# Nanobody design review: a bacterial plasmid stabilization protein

The nanobody covers a helix and a neighbouring strand on its target, a bacterial plasmid stabilization protein. The helix presents a mixture of hydrophobic, polar and charged side chains, while the strand, near the N-terminus, offers backbone groups for hydrogen bonding.

Target sequence: MRRIIFSDSATSNVLRLRRFLAKESPVAAKKAAALIMDAANHLIENPFIGKPVNNMLHYRDLLTRFGVGGYVLRYRVHMEIIYIVHVRHYREEDFKSK

Starting nanobody: EVQLVESGGGVVQPGGSLRLSCAASGFPVSSKGMYWYRQAAGIERELIASITVLGWTNYVDSVKGRFTISRDNSENTMYLQMNSLRAEDTGLYYCATLSMEGNTLWKVWGQGTLVTVSS

Structure prediction before any mutation:
């Protein structure tokens, strides 16, 4: 049975995302963790649906959609464990490693 | 403790309908995403329908237009309305949700309810 582990960094990302959302919608901020868990369920069912990340071997990004936005979960798979290492809102700036 | 109990399975003819129920305890059904899975003999469980905390639904292609997931907060119950049933819909149907313990996310399952579509 597959399981998902959130890294400390991913947990911090979720807290930051909740604060970002709270400025516009306290309801959305409260539900953000549940929505991220819903997105993560897709990885339990199909661990390799995320897009491979350039220059980061073994890492994938899962884009999930919600209305006009969404979340990006960066993860890797090792055996029956899926490690979520980064969570961001789709419109947040991402690092460009190139 | 998060618990899920399915009911409403039975034997139906092709083209028939059934409504499955998933009674939840230990959490409000409105507070978590919830899922329906089915398992045919000799096959791994397949996710067939989901509903988010915001009410957004998703379905696999094989059940789109025939199955409808919903929930009733007053009865703390999720439903799967199954119409236009086919022989390939035969299987054990499970509801599921996710629960967090520490930093680990676990899937919680019901015991399943059997649906048999026989001609």
């Amino acid at each position: 049975m597959r399981r998902i582990i959130f890294s400390d960094s991913a947990t911090s990302n979720v807290l930051r995302l909740r604060r970002f959302l709270a400025k516009e919608s306290p309801v959305a901020a409260k539900k953000a963790a549940a929505l991220i868990m819903d997105a993560a369920n897709h990885l339990i069912e199909n661990p390799f649906i995320g897009k491979p990340v350039n220059n980061m071997l073994h890492y994938r990004d899962l884009l999930t959609r919600f209305g006009v936005g969404g979340y990006v979960l960066r993860y890797r798979v090792h055996m029956e464990i899926i490690y979520i290492v980064h969570v961001r809102h789709y419109r947040e700036e991402d690092f460009k490693s190139k | 403790e998060v618990q899920l109990v399915e009911s409403g399975g039975g034997v139906v003819q092709p083209g028939g309908s059934l409504r499955l129920s998933c009674a939840a305890s230990g959490f409000p059904v409105s507070s978590k995403g919830m899922y329906w899975y089915r398992q045919a003999a000799g096959i791994e469980r397949e996710l067939i329908a989901s509903i988010t905390v915001l009410g957004w639904t998703n379905y696999v292609d094989s059940v789109k237009g025939r199955f409808t997931i919903s929930r009733d907060n007053s009865e703390n119950t999720m439903y799967l309305q199954m119409n236009s049933l086919r022989a390939e819909d035969t299987g054990l149907y499970y509801c599921a949700t996710l629960s967090m313990e520490g930093n680990t996310l676990w899937k919680v399952w019901g015991q399943g309810t059997l649906v048999t579509v026989s001609s």

All structures and binding effects described here are computed predictions, and none comes from experimental measurement. Each round makes one swap in the binder and compares it with the baseline, the best design so far. Numbering runs sequentially along each chain and follows no antibody scheme.

## Round 1: Trp56Asp

With Trp56Asp in CDR2, the nanobody is predicted to bind about as well as before. Tryptophan rests against target Phe66, which aspartate only grazes, and binder Leu98 loses its contact with target Met37. The aromatic contact seems to contribute little in this setting. The baseline keeps Trp56.

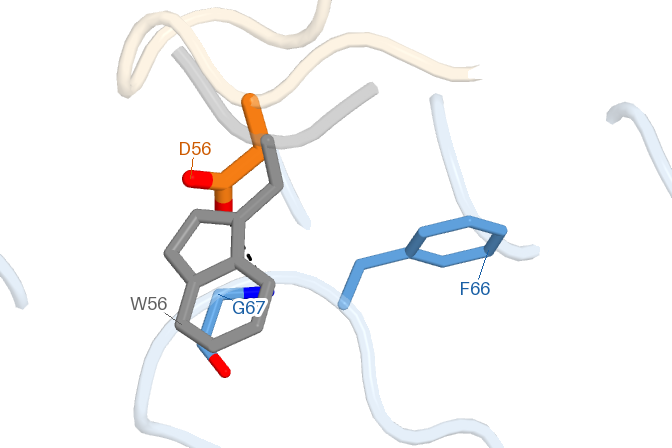
Trp56Asp beside target Phe66 and Gly67, with the old side chain gray, the new one orange and target residues blue. The close-ups each come from a single predicted structure, whose polar contacts are dashed; the discussion ignores those that don't recur across predictions.

## Round 2: Val53Ile

Val53Ile, also in CDR2, is predicted to bind better and becomes the baseline. Valine touches Lys31, Ala34 and Leu35 on the target helix, whereas the larger isoleucine keeps only Ala34. Elsewhere, binder Asn103 gains packing against target Phe6, and binder Lys107 leaves target Ile44. The binder may settle differently, but these contacts do not clearly explain the gain.

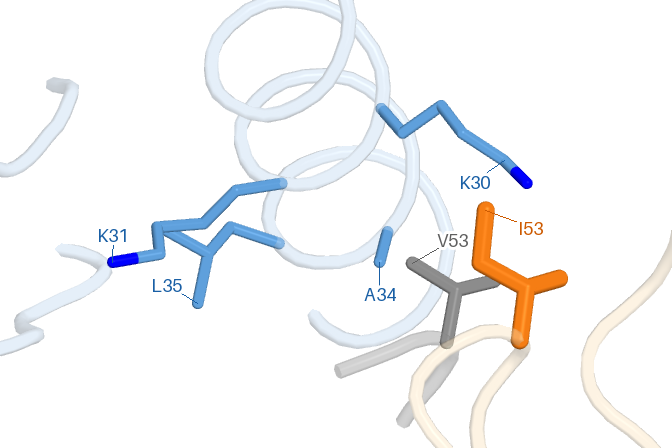
Val53Ile with target Lys30, Lys31, Ala34 and Leu35.

## Round 3: Asn103Gly

The CDR3 swap Asn103Gly is predicted to bind far worse, so Asn103 stays. Glycine preserves the main-chain hydrogen bond with Phe6 on the target strand, but loses asparagine's side-chain bond to that residue's backbone and its packing there. The lost packing, or glycine's extra flexibility, may weaken the pairing of loop and strand.

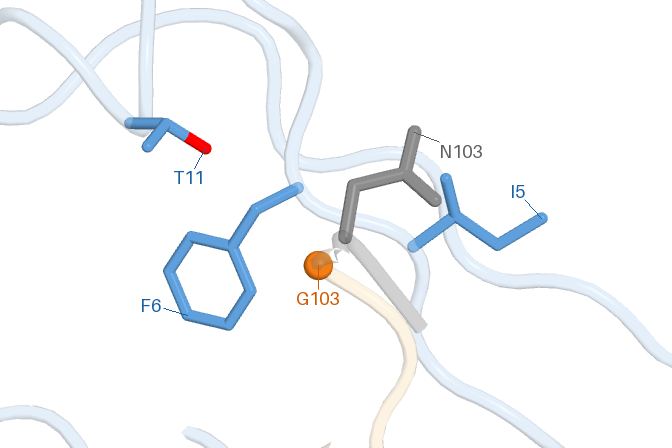
Asn103Gly near target Ile5, Phe6 and Thr11.

## Round 4: Lys107Thr

Lys107Thr in CDR3 gives far worse predicted binding and is dropped. Lysine hydrogen-bonds to target Asn41 and forms a salt bridge with target Glu45. The variant cannot be placed reliably on the target, so its contacts are unknown. Threonine is plausibly too short to reach these polar partners.

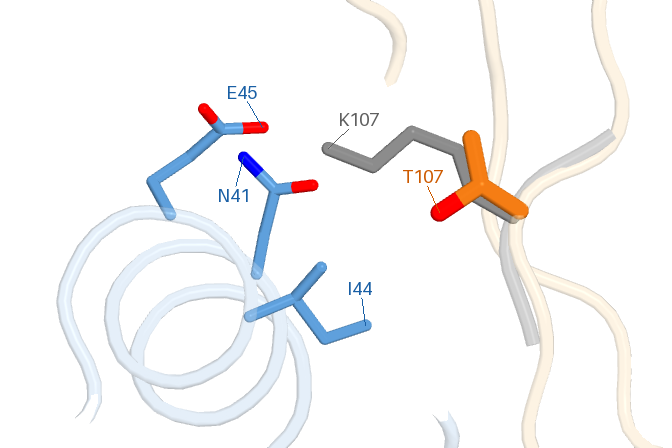
Lys107Thr, overlaid on the earlier design's pose, with target Asn41, Ile44 and Glu45.

## Round 5: Leu105Phe

A nanobody carrying Leu105Phe in CDR3 is predicted to bind worse, and Leu105 remains. Leucine lies against target Ile4, Phe6 and Met37. Phenylalanine keeps the last two and the backbone bond to Ile4, but loses the Ile4 packing, while binder Met100 leaves target Phe6.

Binder Tyr37 gains a hydrogen bond to target Asn41, and binder Leu54 and Thr104 pick up target Lys30 and Ile5 respectively. These additions apparently cannot compensate for a rigid ring that fits the hydrophobic patch less well.

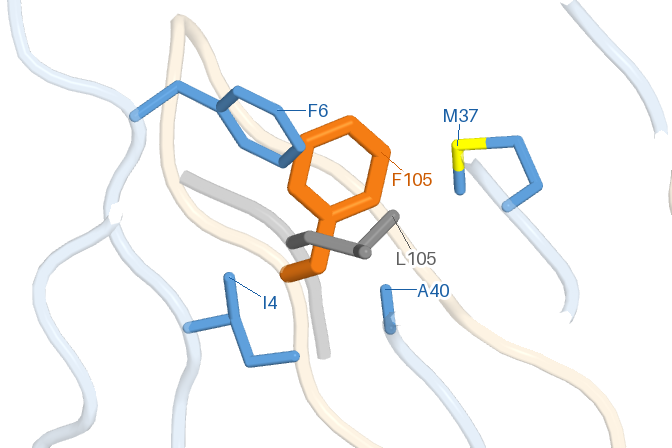
Leu105Phe among target Ile4, Phe6, Met37 and Ala40.

## Round 6: Asn103Thr

Asn103Thr leaves predicted binding essentially unchanged, and the baseline stands. Threonine retains the main-chain bond and the packing with target Phe6 but lacks asparagine's additional hydrogen bond. That bond looks dispensable, although a new one from binder Tyr37 to target Asn41 could offset its loss.

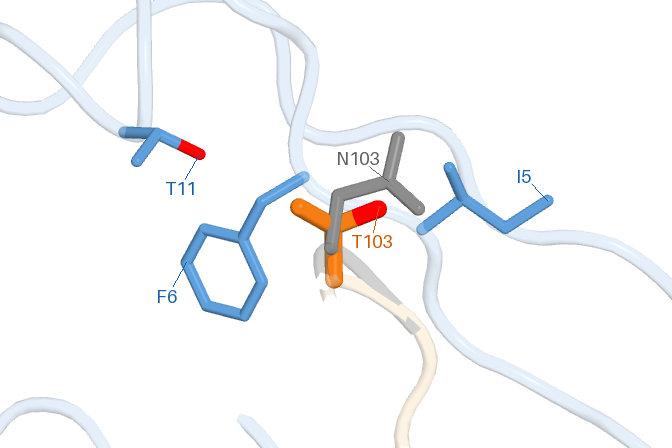
Asn103Thr beside target Ile5, Phe6 and Thr11.

## Round 7: Leu54Arg

In CDR2, Leu54Arg is predicted to bind far worse and is set aside. Leucine leans on target Lys31, whereas arginine finds no lasting partner. Lysine's hydrocarbon stem makes a useful packing surface, but its tip is positive, so charge repulsion may add to the cost of the lost contact.

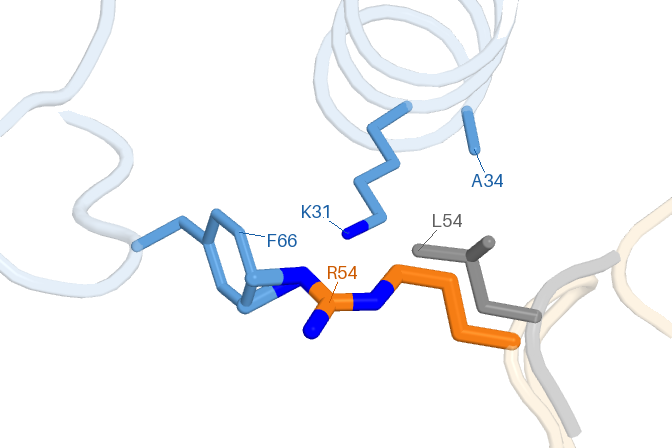
Leu54Arg with target Lys31, Ala34 and Phe66.

## Round 8: Leu54Val

Leu54Val is predicted to bind better, and it joins Ile53 in the baseline. Where leucine touches only target Lys31, valine meets Lys30, Lys31 and Ala34, and binder Tyr37 gains a hydrogen bond to target Asn41. A shorter hydrophobic side chain probably lets CDR2 sit more snugly against the helix.

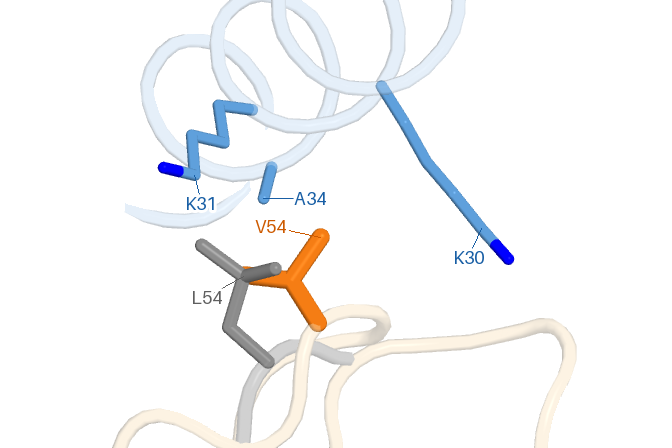
Leu54Val near target Lys30, Lys31 and Ala34.

## Round 9: Tyr35Leu

Predicted binding is far worse with Tyr35Leu in CDR1, so the tyrosine is kept. Leucine still touches target Asn41 but has no hydroxyl to bond with target Asp38. The bond between binder Tyr37 and target Asn41 also disappears. Hydrophobic contact alone seems insufficient on this polar stretch of the helix.

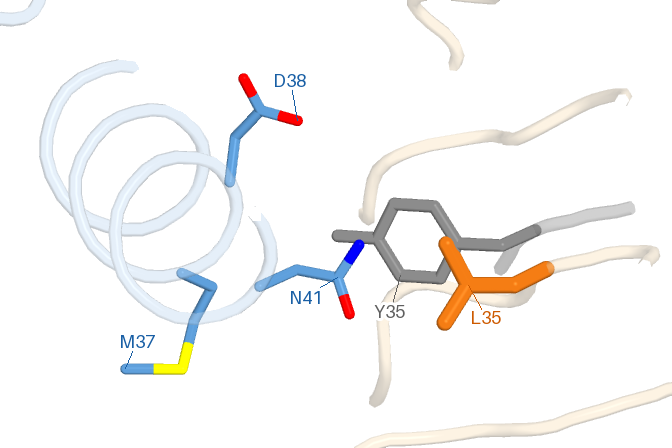
Tyr35Leu with target Met37, Asp38 and Asn41.

## Round 10: Leu98Ser

Leu98Ser, near the start of CDR3, is predicted to bind far worse and goes no further. The baseline leucine sits against target Ala40 and Asn41, while the serine variant yields no trustworthy model of the complex. A small polar residue would likely leave the space against the helix unfilled.

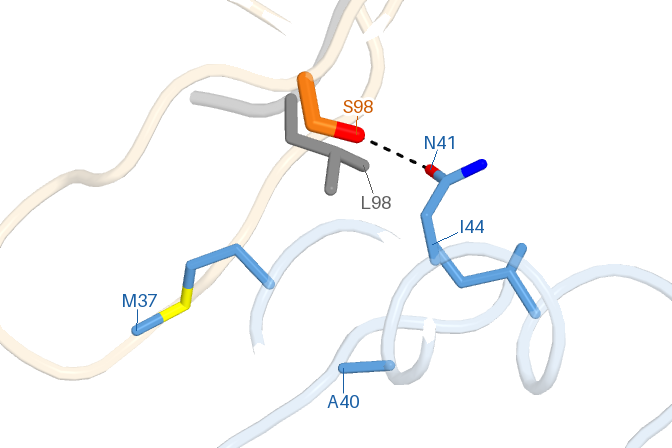
Leu98Ser beside target Met37, Ala40, Asn41 and Ile44.

## Round 11: Leu105Asp

The Leu105Asp variant is predicted to bind far worse, leaving the baseline as it is. Leucine pairs its backbone with target Ile4 and nestles against target Ile4 and Met37. No dependable binding arrangement emerges with aspartate. A reasonable inference is that stripping water from a carboxylate in this hydrophobic patch costs too much.

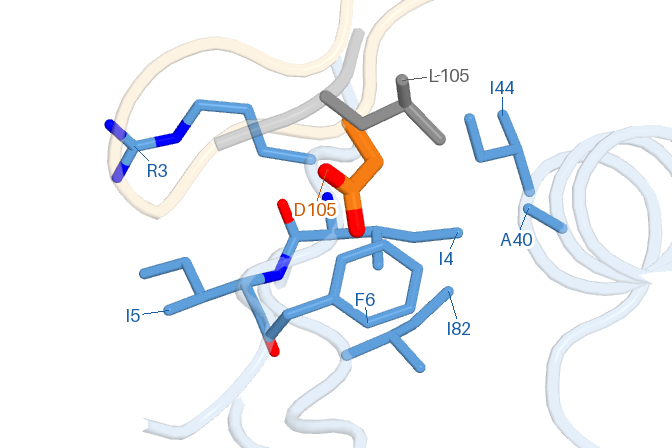
Leu105Asp, overlaid on the earlier design's pose, with target residues including Ile4, Phe6, Ala40 and Ile44.

## Round 12: Asn103Ser

Asn103Ser makes no appreciable difference to predicted binding and is not adopted. Serine gives up the side-chain hydrogen bond to target Phe6 while holding the main-chain bond and the packing. With no compensating contact elsewhere, this strengthens the case that the extra bond is optional.

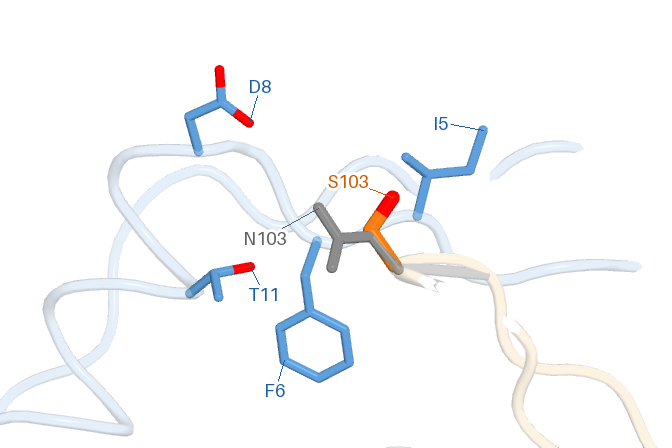
Asn103Ser near target Ile5, Phe6, Asp8 and Thr11.

## Round 13: Leu98Ile

With Leu98Ile, the design is predicted to bind worse, so Leu98 stays. Isoleucine keeps target Asn41 but trades Ala40 for Met37. Binder Leu105 gains contact with target Phe6 as binder Met100 loses it, and binder Tyr35 loses its bond to target Asp38. The two isomers are equal in size, which suggests that branching nearer the backbone disturbs the surrounding fit.

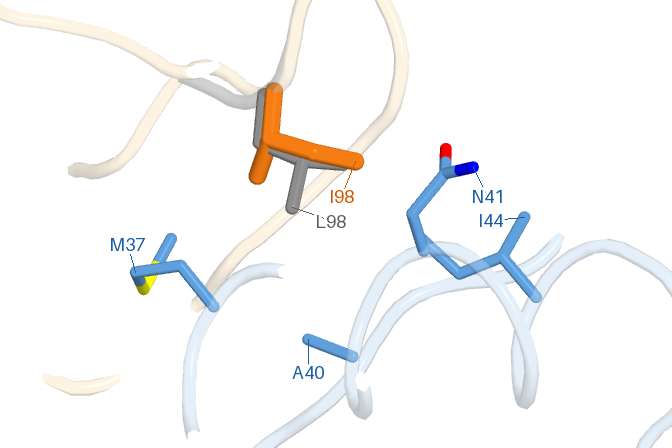
Leu98Ile among target Met37, Ala40, Asn41 and Ile44.

## Round 14: Gly33Asn

Gly33Asn in CDR1 is predicted to bind better and is carried forward with Ile53 and Val54. Glycine makes no consistent contact, whereas asparagine hydrogen-bonds to the backbone of target Ala34. Since the other contacts hold, this added link to the helix is the likeliest source of the gain.

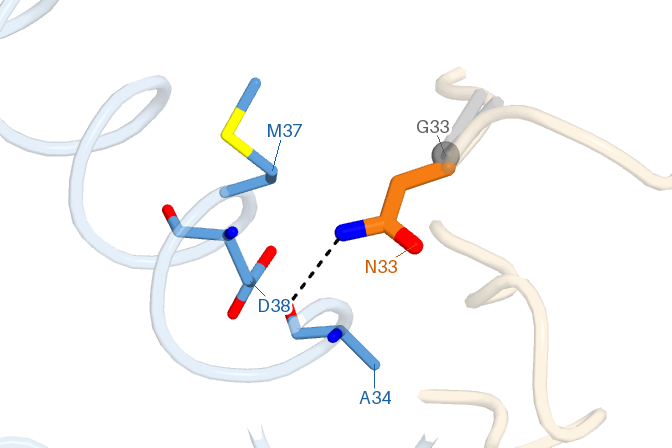
Gly33Asn with target Ala34, Met37 and Asp38.

## Round 15: Asn103Tyr

Asn103Tyr is predicted to bind on a par with the new baseline, which keeps asparagine. Tyrosine maintains the main-chain bond and packing with target Phe6 and also reaches target Thr11. The side-chain hydrogen bond goes, as does binder Met100's contact with target Phe6. There appears to be room for a ring here, but no net benefit.

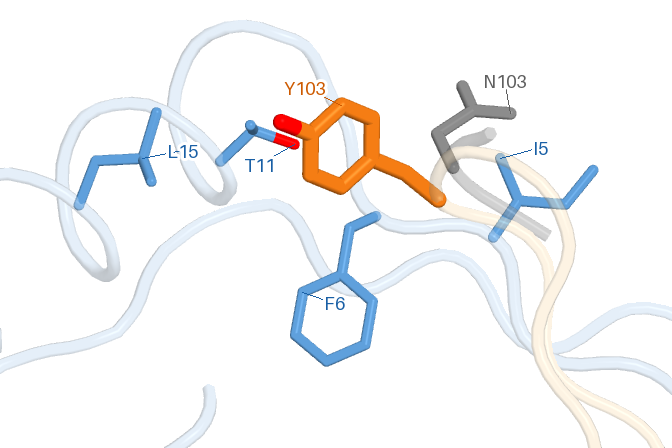
Asn103Tyr beside target Ile5, Phe6, Thr11 and Leu15.

## Round 16: Asn103Ser

Asn103Ser, now in a binder carrying Asn33, again leaves predicted binding about level, and the baseline is unchanged. Serine keeps the backbone pairing and packing with target Phe6 without the side-chain bond. This time binder Met100 also loses target Phe6, suggesting that this contact is not essential by itself.

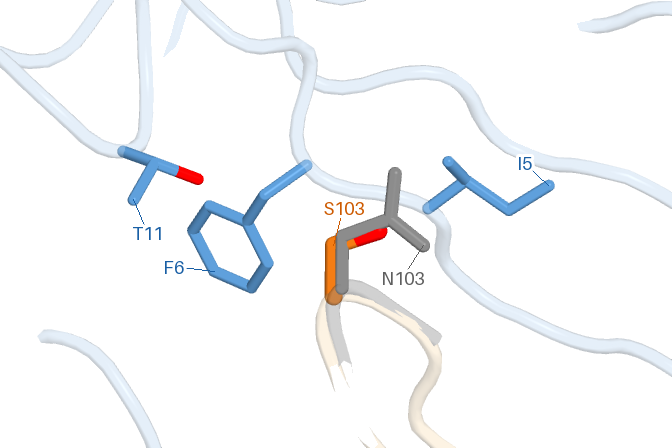
Asn103Ser with target Ile5, Phe6 and Thr11.

## Round 17: Val54Phe

The swap Val54Phe is predicted to bind worse, and valine is retained. In this baseline, valine touches target Lys30 and Lys31. Phenylalanine keeps Lys31 but exchanges Lys30 for target Val27. Its bulk may prevent the close approach to the helix that a compact side chain allows.

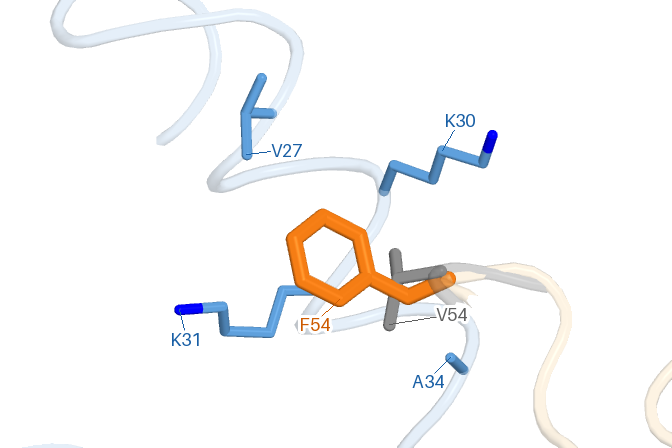
Val54Phe near target Val27, Lys30, Lys31 and Ala34.

## Round 18: Lys107Gln

Lys107Gln is predicted to bind much as the baseline does, so lysine stays. Glutamine preserves the hydrogen bond to target Asn41, replaces the salt bridge to target Glu45 with a hydrogen bond, and adds packing against target Ile44. Taken with the threonine result, this suggests that reach and hydrogen bonding matter more than positive charge.

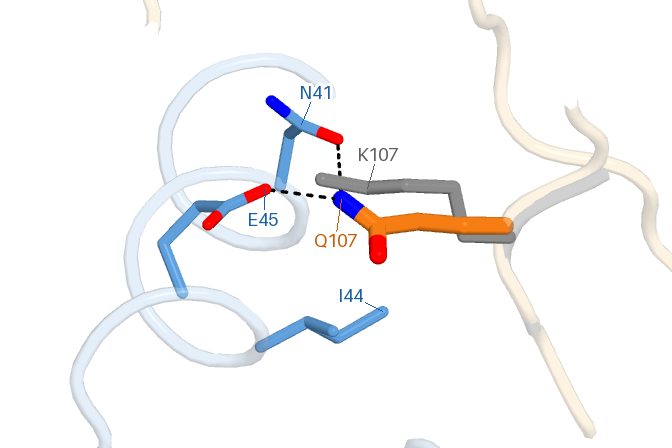
Lys107Gln beside target Asn41, Ile44 and Glu45.

## The best design

The best design of the series is the baseline from round 14. It carries Gly33Asn, Val53Ile and Leu54Val, and is predicted to bind far better than the start, with a confidently modelled interface.

Final sequence: EVQLVESGGGVVQPGGSLRLSCAASGFPVSSKNMYWYRQAAGIERELIASITIVGWTNYVDSVKGRFTISRDNSENTMYLQMNSLRAEDTGLYYCATLSMEGNTLWKVWGQGTLVTVSS

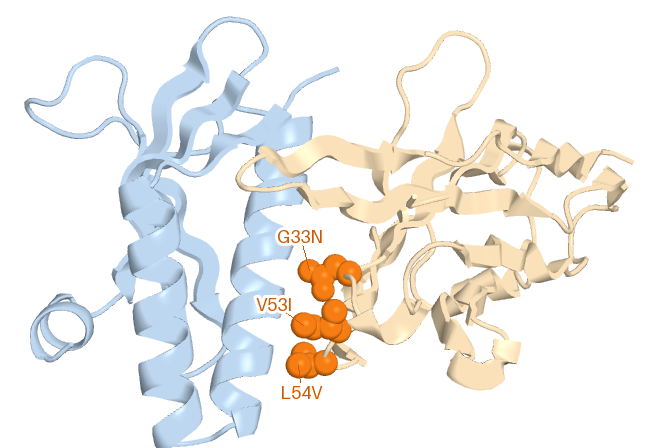
The whole final complex, with the target pale blue, the binder pale orange and the side chains that differ from the start as orange spheres.

## What this target wants from a binder

Along the target helix, the predictions favor hydrogen-bonding side chains with enough reach. Binder Asn33 meets the backbone of target Ala34, binder Tyr35 meets target Asp38, and binder Tyr37 and Lys107 share target Asn41 and Glu45. Glutamine serves about as well at binder position 107, while threonine there and leucine at 35 are strongly disfavored. Binder Tyr37 is never varied, so its importance is untested.

For packing, the predictions favor aliphatic side chains of particular shapes. Near target Lys30, Lys31 and Ala34, the binder does best with isoleucine at 53 and compact valine at 54, where phenylalanine and especially arginine fare worse. Leucine is preferred at binder position 98, against target Ala40 and Asn41, and at 105, against target Ile4 and Met37. Changing shape with Leu98Ile or Leu105Phe lowers predicted binding, and introducing polarity with Leu98Ser or Leu105Asp lowers it far more.

On the target strand, the favored designs pair the backbones of binder positions 103 and 105 with target Phe6 and Ile4. Position 103 accepts asparagine, serine, threonine or tyrosine, all of which touch target Phe6. The predictions leave a wide choice of side chain there, provided glycine is avoided.